The target is an isochorismatase-like domain-containing protein from Actinomycetota, and the sequence used may cover only one domain. The site spans helices and neighbouring loops, where nonpolar side chains lie among charged ones.

Target sequence: MDEKQLPRLTGLLVPETTAVLTMELQNGVVGTGALMKALVDEVDRVGVRATAGRLCEAARGRGIQVVHCVAENRGDGRGAADNCKVFAMNNRLRRETGSTPIDQGTEGAKLVAELGPDERDIVVPRIHGLTPFTQTSLDQILRNLSIRTLVVTGVSVNMGIFGTVMSAVDLGYNVIIVRDGVCGVPREYSDAVLENSLSLLATIASVNDVIGAWG

Starting minibinder, 90 residues: GKRSLSDATEEEREAMKQFVLKVAFSYFWERDIQGVDDEDVIDALFSSFLEGYRYFKDEYGDDFERYFFDLLSRLDPDAADDFRRFLESQ

The two are predicted to dock like this:
Amino acid sequence: MDEKQLPRLTGLLVPETTAVLTMELQNGVVGTGALMKALVDEVDRVGVRATAGRLCEAARGRGIQVVHCVAENRGDGRGAADNCKVFAMNNRLRRETGSTPIDQGTEGAKLVAELGPDERDIVVPRIHGLTPFTQTSLDQILRNLSIRTLVVTGVSVNMGIFGTVMSAVDLGYNVIIVRDGVCGVPREYSDAVLENSLSLLATIASVNDVIGAWG
Amino acid sequence: GKRSLSDATEEEREAMKQFVLKVAFSYFWERDIQGVDDEDVIDALFSSFLEGYRYFKDEYGDDFERYFFDLLSRLDPDAADDFRRFLESQ
Repeated sequence: MDEKQLPRLTGLLVPETTAVLTMELQNGVVGTGALMKALVDEVDRVGVRATAGRLCEAARGRGIQVVHCVAENRGDGRGAADNCKVFAMNNRLRRETGSTPIDQGTEGAKLVAELGPDERDIVVPRIHGLTPFTQTSLDQILRNLSIRTLVVTGVSVNMGIFGTVMSAVDLGYNVIIVRDGVCGVPREYSDAVLENSLSLLATIASVNDVIGAWG
Repeated sequence: GKRSLSDATEEEREAMKQFVLKVAFSYFWERDIQGVDDEDVIDALFSSFLEGYRYFKDEYGDDFERYFFDLLSRLDPDAADDFRRFLESQ
């Protein structure tokens, strides 16, 4: 981000009304136990886990709320829908093996260690859905905290991140996407979604620019 | 010599399961999500798993091979068919 953009970014990133929102940065999604090799490879290439960790640490140090949006399954599969290819594959996995990578209470459901989870962080779980706003407490929690700006990191740009940003904008939030803290696969499509769609909805900035705007 | 699967620890059995799941999900991603029909891309994907397959096959022999294909075919029968053809071409 050049110097012309810093005052604008600083105006959006008011600590008292900003939250960091992590998307599915769980062991079973982007770390140990993850099943989507292409996604894990892209997470490793971009350095998403380390970038998100830096972002969360900087936010906590300035009293900025960190909120973790996590996907989970019940051990018995109740409440899981079967209405698209991704959910159907996940349900087949449970049927054939007895578990999924993100079952509640398992290591896979937990946040990756790089996030250094802190007692001050808020975790917003869901047992269904690709976005963290639909039928969860997320929006109400953010409103109760007087949050107006969301700094988004996590996966995947062309799936859950896309839906999250669309919903957040519809709900009236300002959105910052941390370019070096998000990814999706295939890379070329994820990059195109970020550049051509999400750039119209959100401010795209590096983790260094975000941290720098906080001073 | 080859070990029986009944001799595997819980940790070893979990590792074998995770390996099969990674093959199945990676194949699903390429074929069903990305719509890849280029066999060279699928062969490259399978080649990336070949060392792991051979590692378990060397340790557990035909027991592992039966386990692998039984589980893979229940998850995705096309993946199982394609992986078997890939192995035969090696």

No binding was measured; every outcome was inferred from structures that were themselves predicted. Each step modified the baseline, the best design up to that point, and replacements were carried forward only if the design ranked better. Target residues are marked as such, and all others belong to the binder.

## Step 1

Gln18Arg + Phe25Gln + Ser26Asn + Gln34Leu left predicted affinity about the same. All four lay in helix 1. Where serine had only grazed the surface, Asn26 hydrogen-bonded to the backbone of target Leu35 and Lys37, but Gln25 lost the phenyl ring's contact with target Met89. A polar gain may have offset a nonpolar loss.

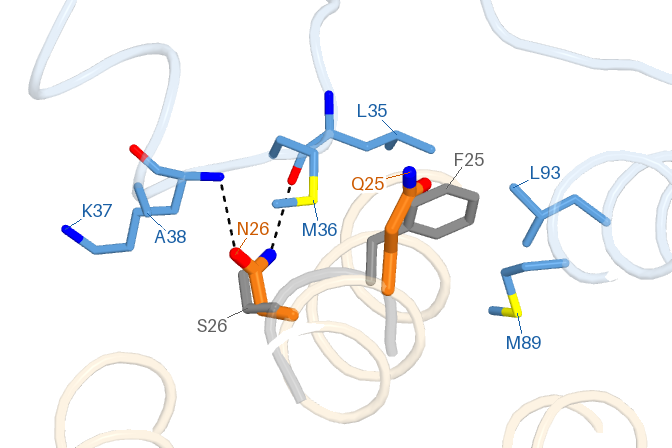
Phe25Gln + Ser26Asn near target Leu35, Lys37 and Met89, with old side chains gray, new ones orange and target residues blue. Throughout, dashed lines are the polar contacts of just the one model drawn; some don't hold up in repeat predictions, and the text doesn't count them.

## Step 2

Lys17Arg + Phe28Ile + Asp32Glu + Ile33Val ranked level with the baseline. The longer Glu32 formed a salt bridge with target Arg92, while the smaller Ile28 and Val33 withdrew from target Lys85 and Val86, respectively. The added charge pairing perhaps compensated for looser packing.

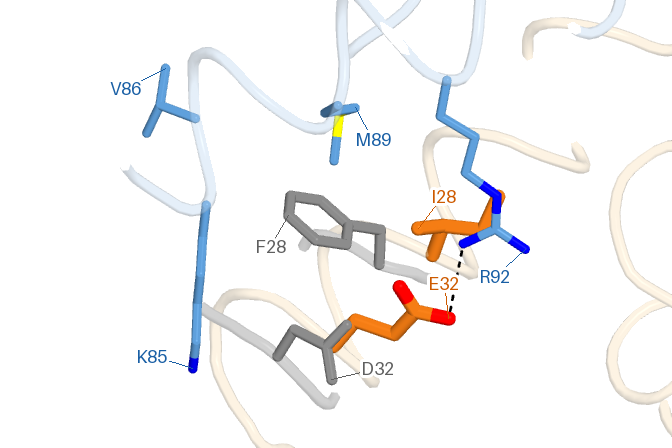
Phe28Ile + Asp32Glu beside target Lys85, Val86, Met89 and Arg92.

## Step 3

Ser26Thr + Leu71Met was predicted to destabilize the complex. Thr26 skimmed target Leu35 and Lys37 just as serine had. In helix 3, Met71 kept a faint contact with target Thr97 and lost one with target Glu96. These small differences did not explain the result.

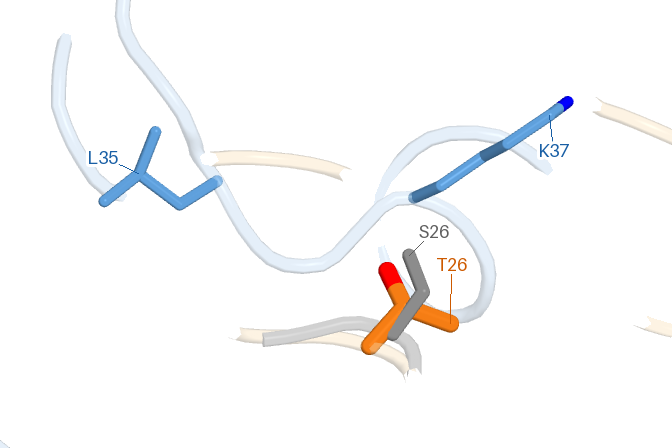
Ser26Thr with target Leu35 and Lys37.

## Step 4

Ser26Tyr + Leu75Gln gave a large predicted loss, and the binder could not be placed reliably. Leu75 had rested against target Leu93 and Glu96. A polar amide may have suited that spot poorly, or tyrosine may have been too bulky at position 26.

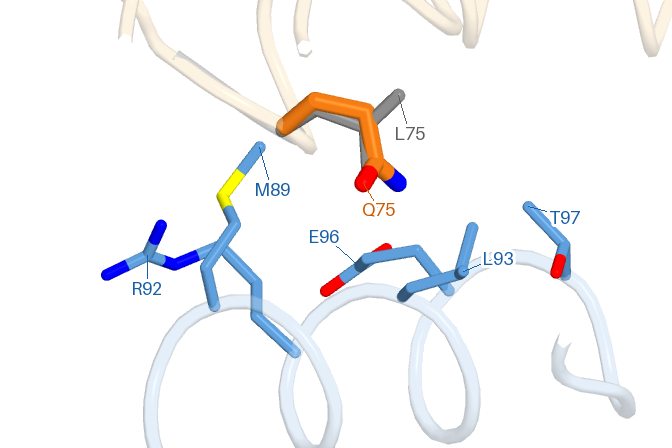
Leu75Gln, laid onto the earlier design's pose, near target Arg92, Leu93 and Glu96.

## Step 5

With Lys17Arg + Phe25Ile + Ile33Asn + Arg74Met, predicted affinity was lower. Ile25 retained the ring's nonpolar partners, but Asn33 left target Val86 for target Pro186, and uncharged Met74 could not keep the salt bridge to target Glu96. Either loss could have contributed.

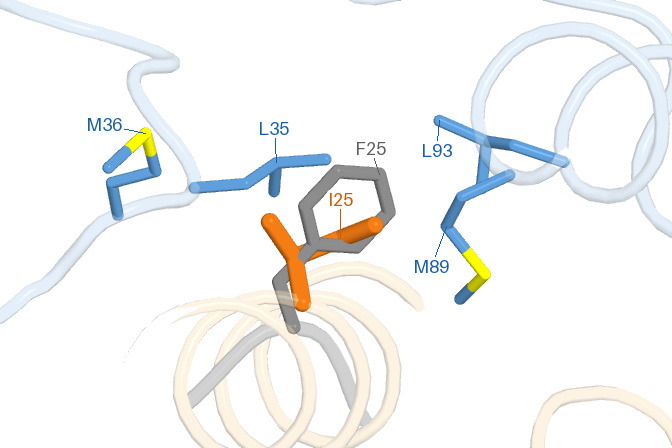
Phe25Ile among target Leu35, Met36, Met89 and Leu93.

## Step 6

The predicted effect of Ala24Leu + Phe25Tyr + Phe28Ser + Phe49Met was neutral. Tyr25 still met target Leu35, Met36 and Met89, whereas little Ser28 surrendered most of the ring's contact with target Lys85 and Met89. Asp32 also lost its backbone hydrogen bond, and the contacts left it unclear why these losses were tolerated.

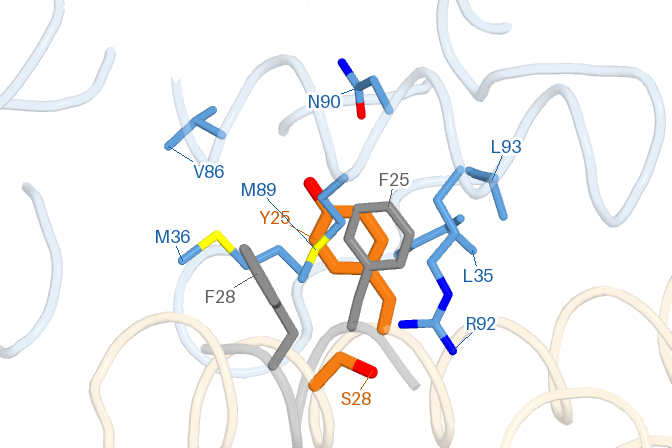
Phe25Tyr + Phe28Ser near target Leu35, Met36, Met89 and Arg92.

## Step 7

Leu21Phe + Arg74Leu ranked far worse and yielded no dependable model of the complex. Leu21 had fitted against target Leu35 and Leu93, where a phenyl ring may have lacked room. Leucine at position 74 also removed the charge that had paired with target Glu96.

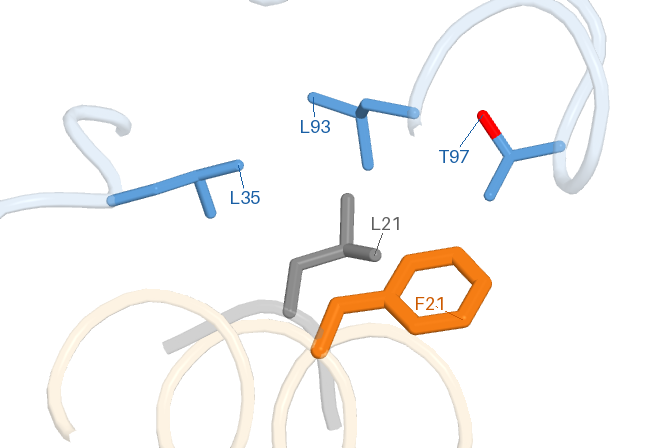
Leu21Phe with target Leu35, Leu93 and Thr97.

## Step 8

Gln18Tyr + Phe28Val made little difference to predicted affinity. Tyr18 reached a loop that glutamine had hardly met, hydrogen-bonding to the backbone of target Gly33 and Ala34. Val28 kept contact with target Met89 but not target Lys85, possibly cancelling any benefit.

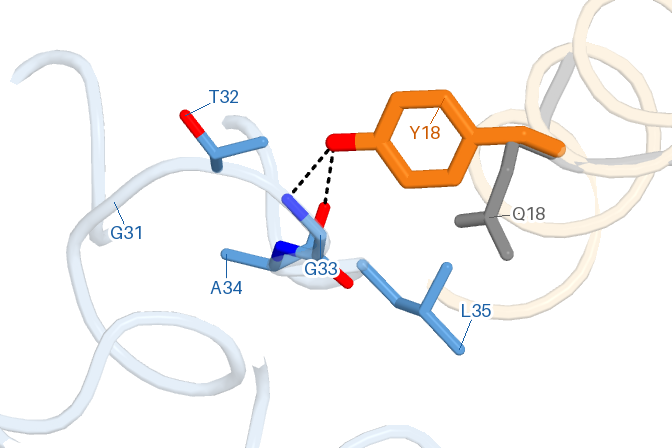
Gln18Tyr beside target Gly33, Ala34 and Leu35.

## Step 9

Lys22Met + Ser48Asp was predicted to stabilize the complex, and both replacements entered the baseline. Met22 kept lysine's contact with target Leu35 and added target Lys37, while Gln18 gained a hydrogen bond to the backbone of target Gly33. In helix 2, Asp48 only brushed target Lys37, as serine had. Removing a positive charge and adding a negative one near that lysine plausibly helped, although neither replacement was tested alone.

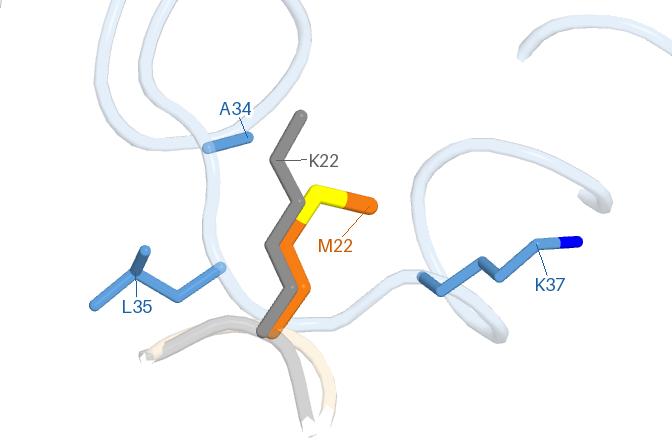
Lys22Met near target Ala34, Leu35 and Lys37.

## Step 10

Phe25Tyr + Ser26Asn brought a predicted gain and was carried forward. Tyr25 touched target Met36, which the baseline's phenylalanine no longer did, as well as target Leu35 and Met89. Asn26 again hydrogen-bonded to the backbone of target Leu35 and Lys37, a natural role for an amide. Each replacement had appeared in a neutral step, so context seemed to matter: unlike in step 1, these bonds came with the nonpolar contacts of position 25 intact.

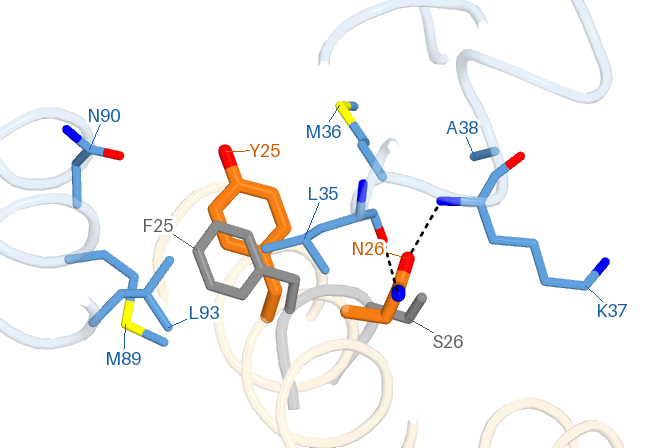
Phe25Tyr + Ser26Asn with target Leu35, Met36, Lys37 and Met89.

## Step 11

Gln18Lys + Leu21Ala + Tyr25Met + Val41Lys raised predicted affinity and became the baseline. Lys18 lay along target Gly33 and Leu35, giving up glutamine's hydrogen bond. Ala21 still reached target Leu35, Met25 retained tyrosine's partners, and position 41 remained without lasting target contact. Slimmer side chains at positions 21 and 25 may have let the helices settle better, as a new contact between Leu71 and target Glu96 suggested, but no single replacement could be credited.

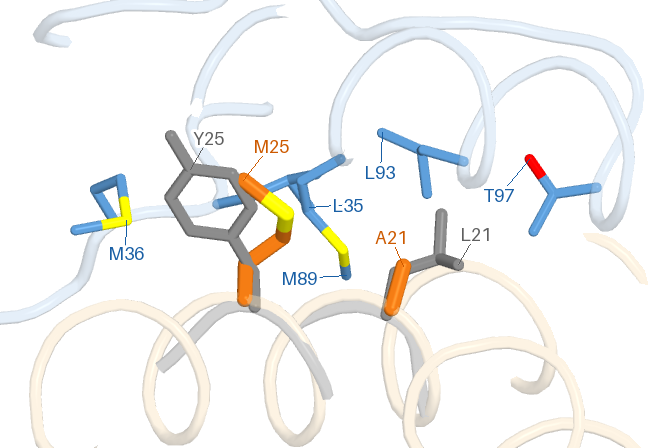
Leu21Ala + Tyr25Met among target Leu35, Met36, Met89 and Leu93.

## Step 12

The predicted effect of Asn26Asp + Leu75Phe was negative. Phe75 extended leucine's contacts to target Met89 and Thr97, and Asp26 bonded to the backbone of target Lys37 and Ala38, releasing target Leu35. Meanwhile Asp48 came close to target Asp41. Repulsion between those acids, or crowding by the ring, may have outweighed the broader contact.

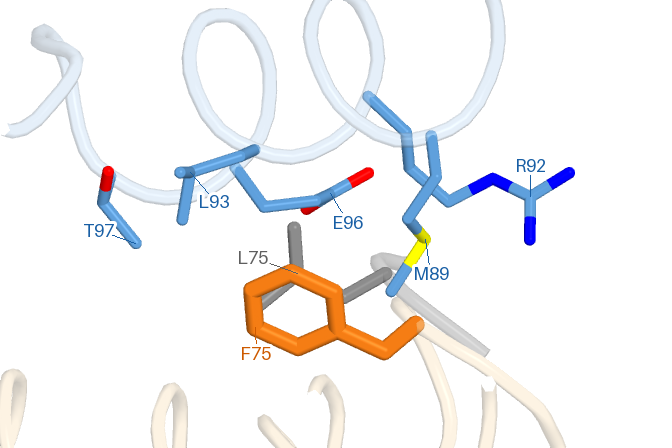
Leu75Phe against target Met89, Arg92, Leu93, Glu96 and Thr97.

## Step 13

Ile33Phe + Gln34Arg + Leu71Phe + Arg74Ser was predicted to destabilize the complex strongly. Short, neutral Ser74 lost the salt bridge to target Glu96. Phe71 kept leucine's partners, but Leu75 no longer nestled against target Arg92 and Leu93. Disturbance of helix 3 was a likely cause, though position 33 also changed partners.

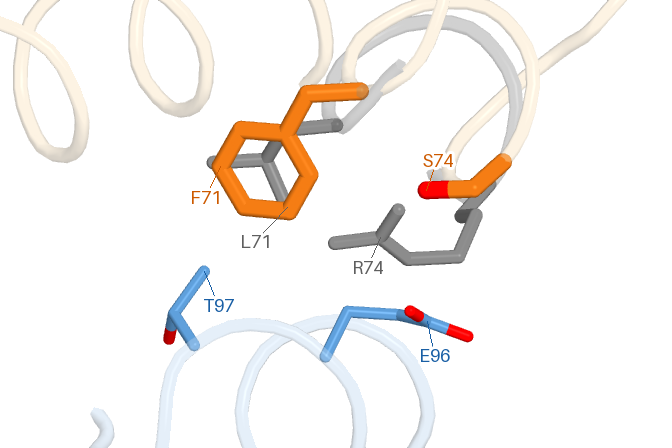
Leu71Phe + Arg74Ser beside target Glu96 and Thr97.

## Step 14

Lys17Arg + Gln34Leu produced no appreciable predicted change. Arg17 stayed against target Thr97 without lysine's hydrogen bond to its backbone, and Leu34 met target Pro186 as glutamine had. Both positions appeared tolerant.

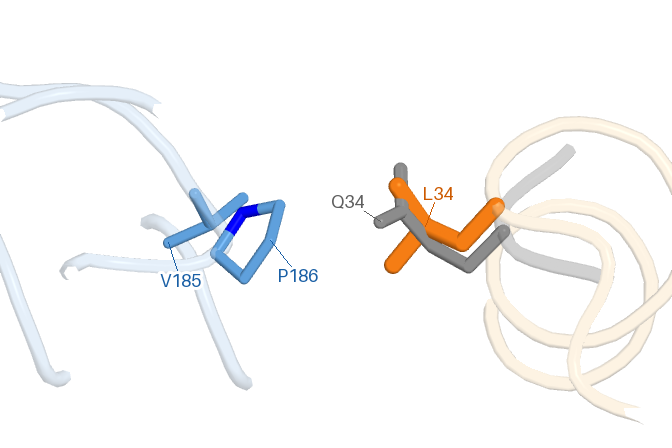
Gln34Leu near target Val185 and Pro186.

## Step 15

With Gln34Leu + Leu71Tyr, predicted affinity was far lower. Tyr71 added a hydrogen bond to the backbone of target Glu96, but Arg74 lost its close packing there, and Phe28 and Ile33 parted from target Val86 and Lys85, respectively. Because Leu34 had been tolerated in step 14, the bulky tyrosine was the likelier cause.

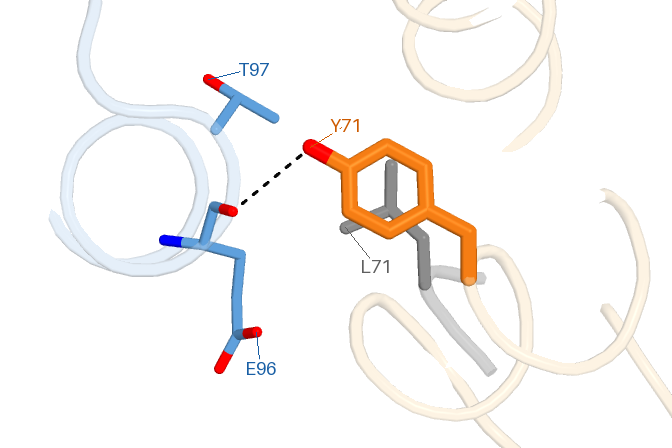
Leu71Tyr with target Glu96 and Thr97.

## Step 16

Asn26Leu + Trp29Tyr + Asp32Thr + Asp48Thr led to a large predicted loss. Lacking an amide, Leu26 forfeited the hydrogen bonds to target Leu35 and Lys37. Thr32 lost the backbone bond with target Lys85, and Thr48 fell away from target Lys37. Tyr29 kept tryptophan's partners and bonded to the backbone of target Val185, apparently too little compensation.

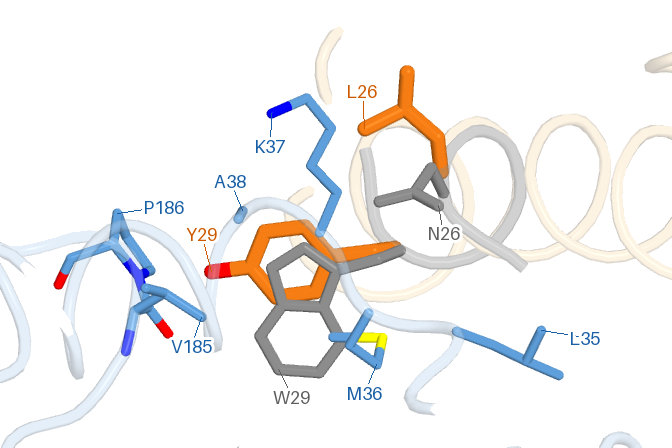
Asn26Leu + Trp29Tyr near target Leu35, Met36, Lys37 and Val185.

## Step 17

Asp48Glu + Leu75His ranked far below the baseline. Glu48 formed a salt bridge with target Lys37 but also approached the like charge of target Asp41. His75 kept the backbone hydrogen bond with target Arg92, yet lost leucine's snug fit against that residue and target Leu93. As in step 4, a more polar side chain may have suited this patch poorly.

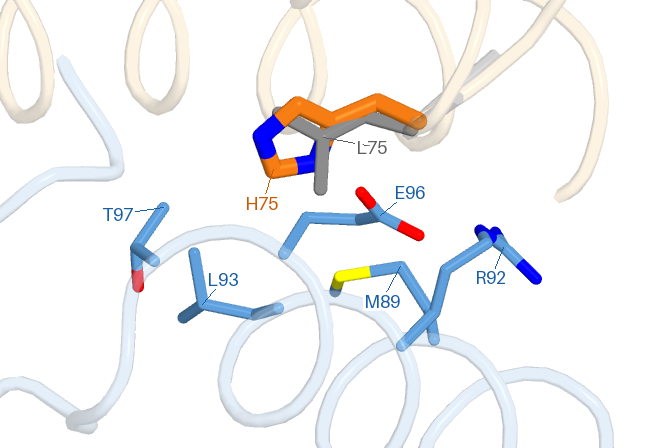
Leu75His beside target Arg92, Leu93 and Glu96.

## Step 18

Lys17Arg + Phe46Leu ranked about equal to the baseline. Arg17 again touched target Thr97 without the hydrogen bond, and neither side chain at position 46 engaged the target consistently.

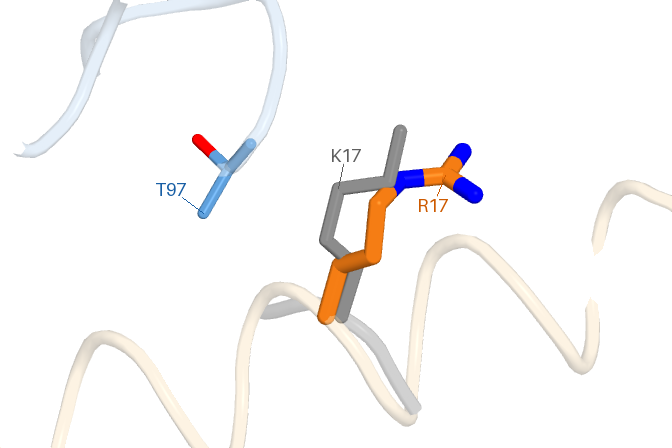
Lys17Arg with target Thr97.

## The resulting design

The best design came from step 11 and ranked far better than the start, with a confidently predicted interface. It carried Gln18Lys + Leu21Ala + Lys22Met + Phe25Met + Ser26Asn + Val41Lys + Ser48Asp.

Final sequence: GKRSLSDATEEEREAMKKFVAMVAMNYFWERDIQGVDDEDKIDALFSDFLEGYRYFKDEYGDDFERYFFDLLSRLDPDAADDFRRFLESQ

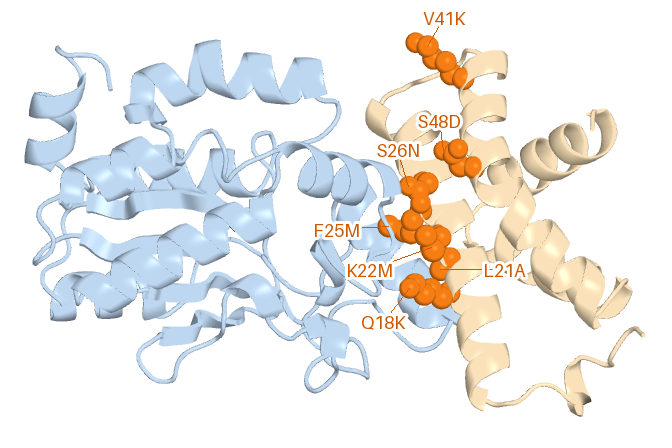
The final complex, with the target pale blue, the binder pale orange and side chains that differ from the start as orange spheres.

Along helix 1, the predictions favored nonpolar side chains around target Leu35, Met36 and Met89: a small residue at position 21 and methionines at 22 and 25. Beside them, they favored Asn26 for bonding to the target backbone. Phe28, Trp29 and Asp32 extended the interface toward target Lys85 and Val185, although position 28, like 17 and 34, accepted alternatives. In helix 2, the favored design placed a short acid, Asp48, next to target Lys37.

On helix 3, the predictions favored leucines at 71 and 75 against the target helix from Arg92 to Thr97, with Arg74 pairing with target Glu96. Every variant that altered one of these three ranked worse, though always with other replacements present. Subject to that caveat, the predictions argued against aromatic rings at 21, 71 and 75, polar side chains at 75, loss of the charge at 74, and bulky or nonpolar residues at 26.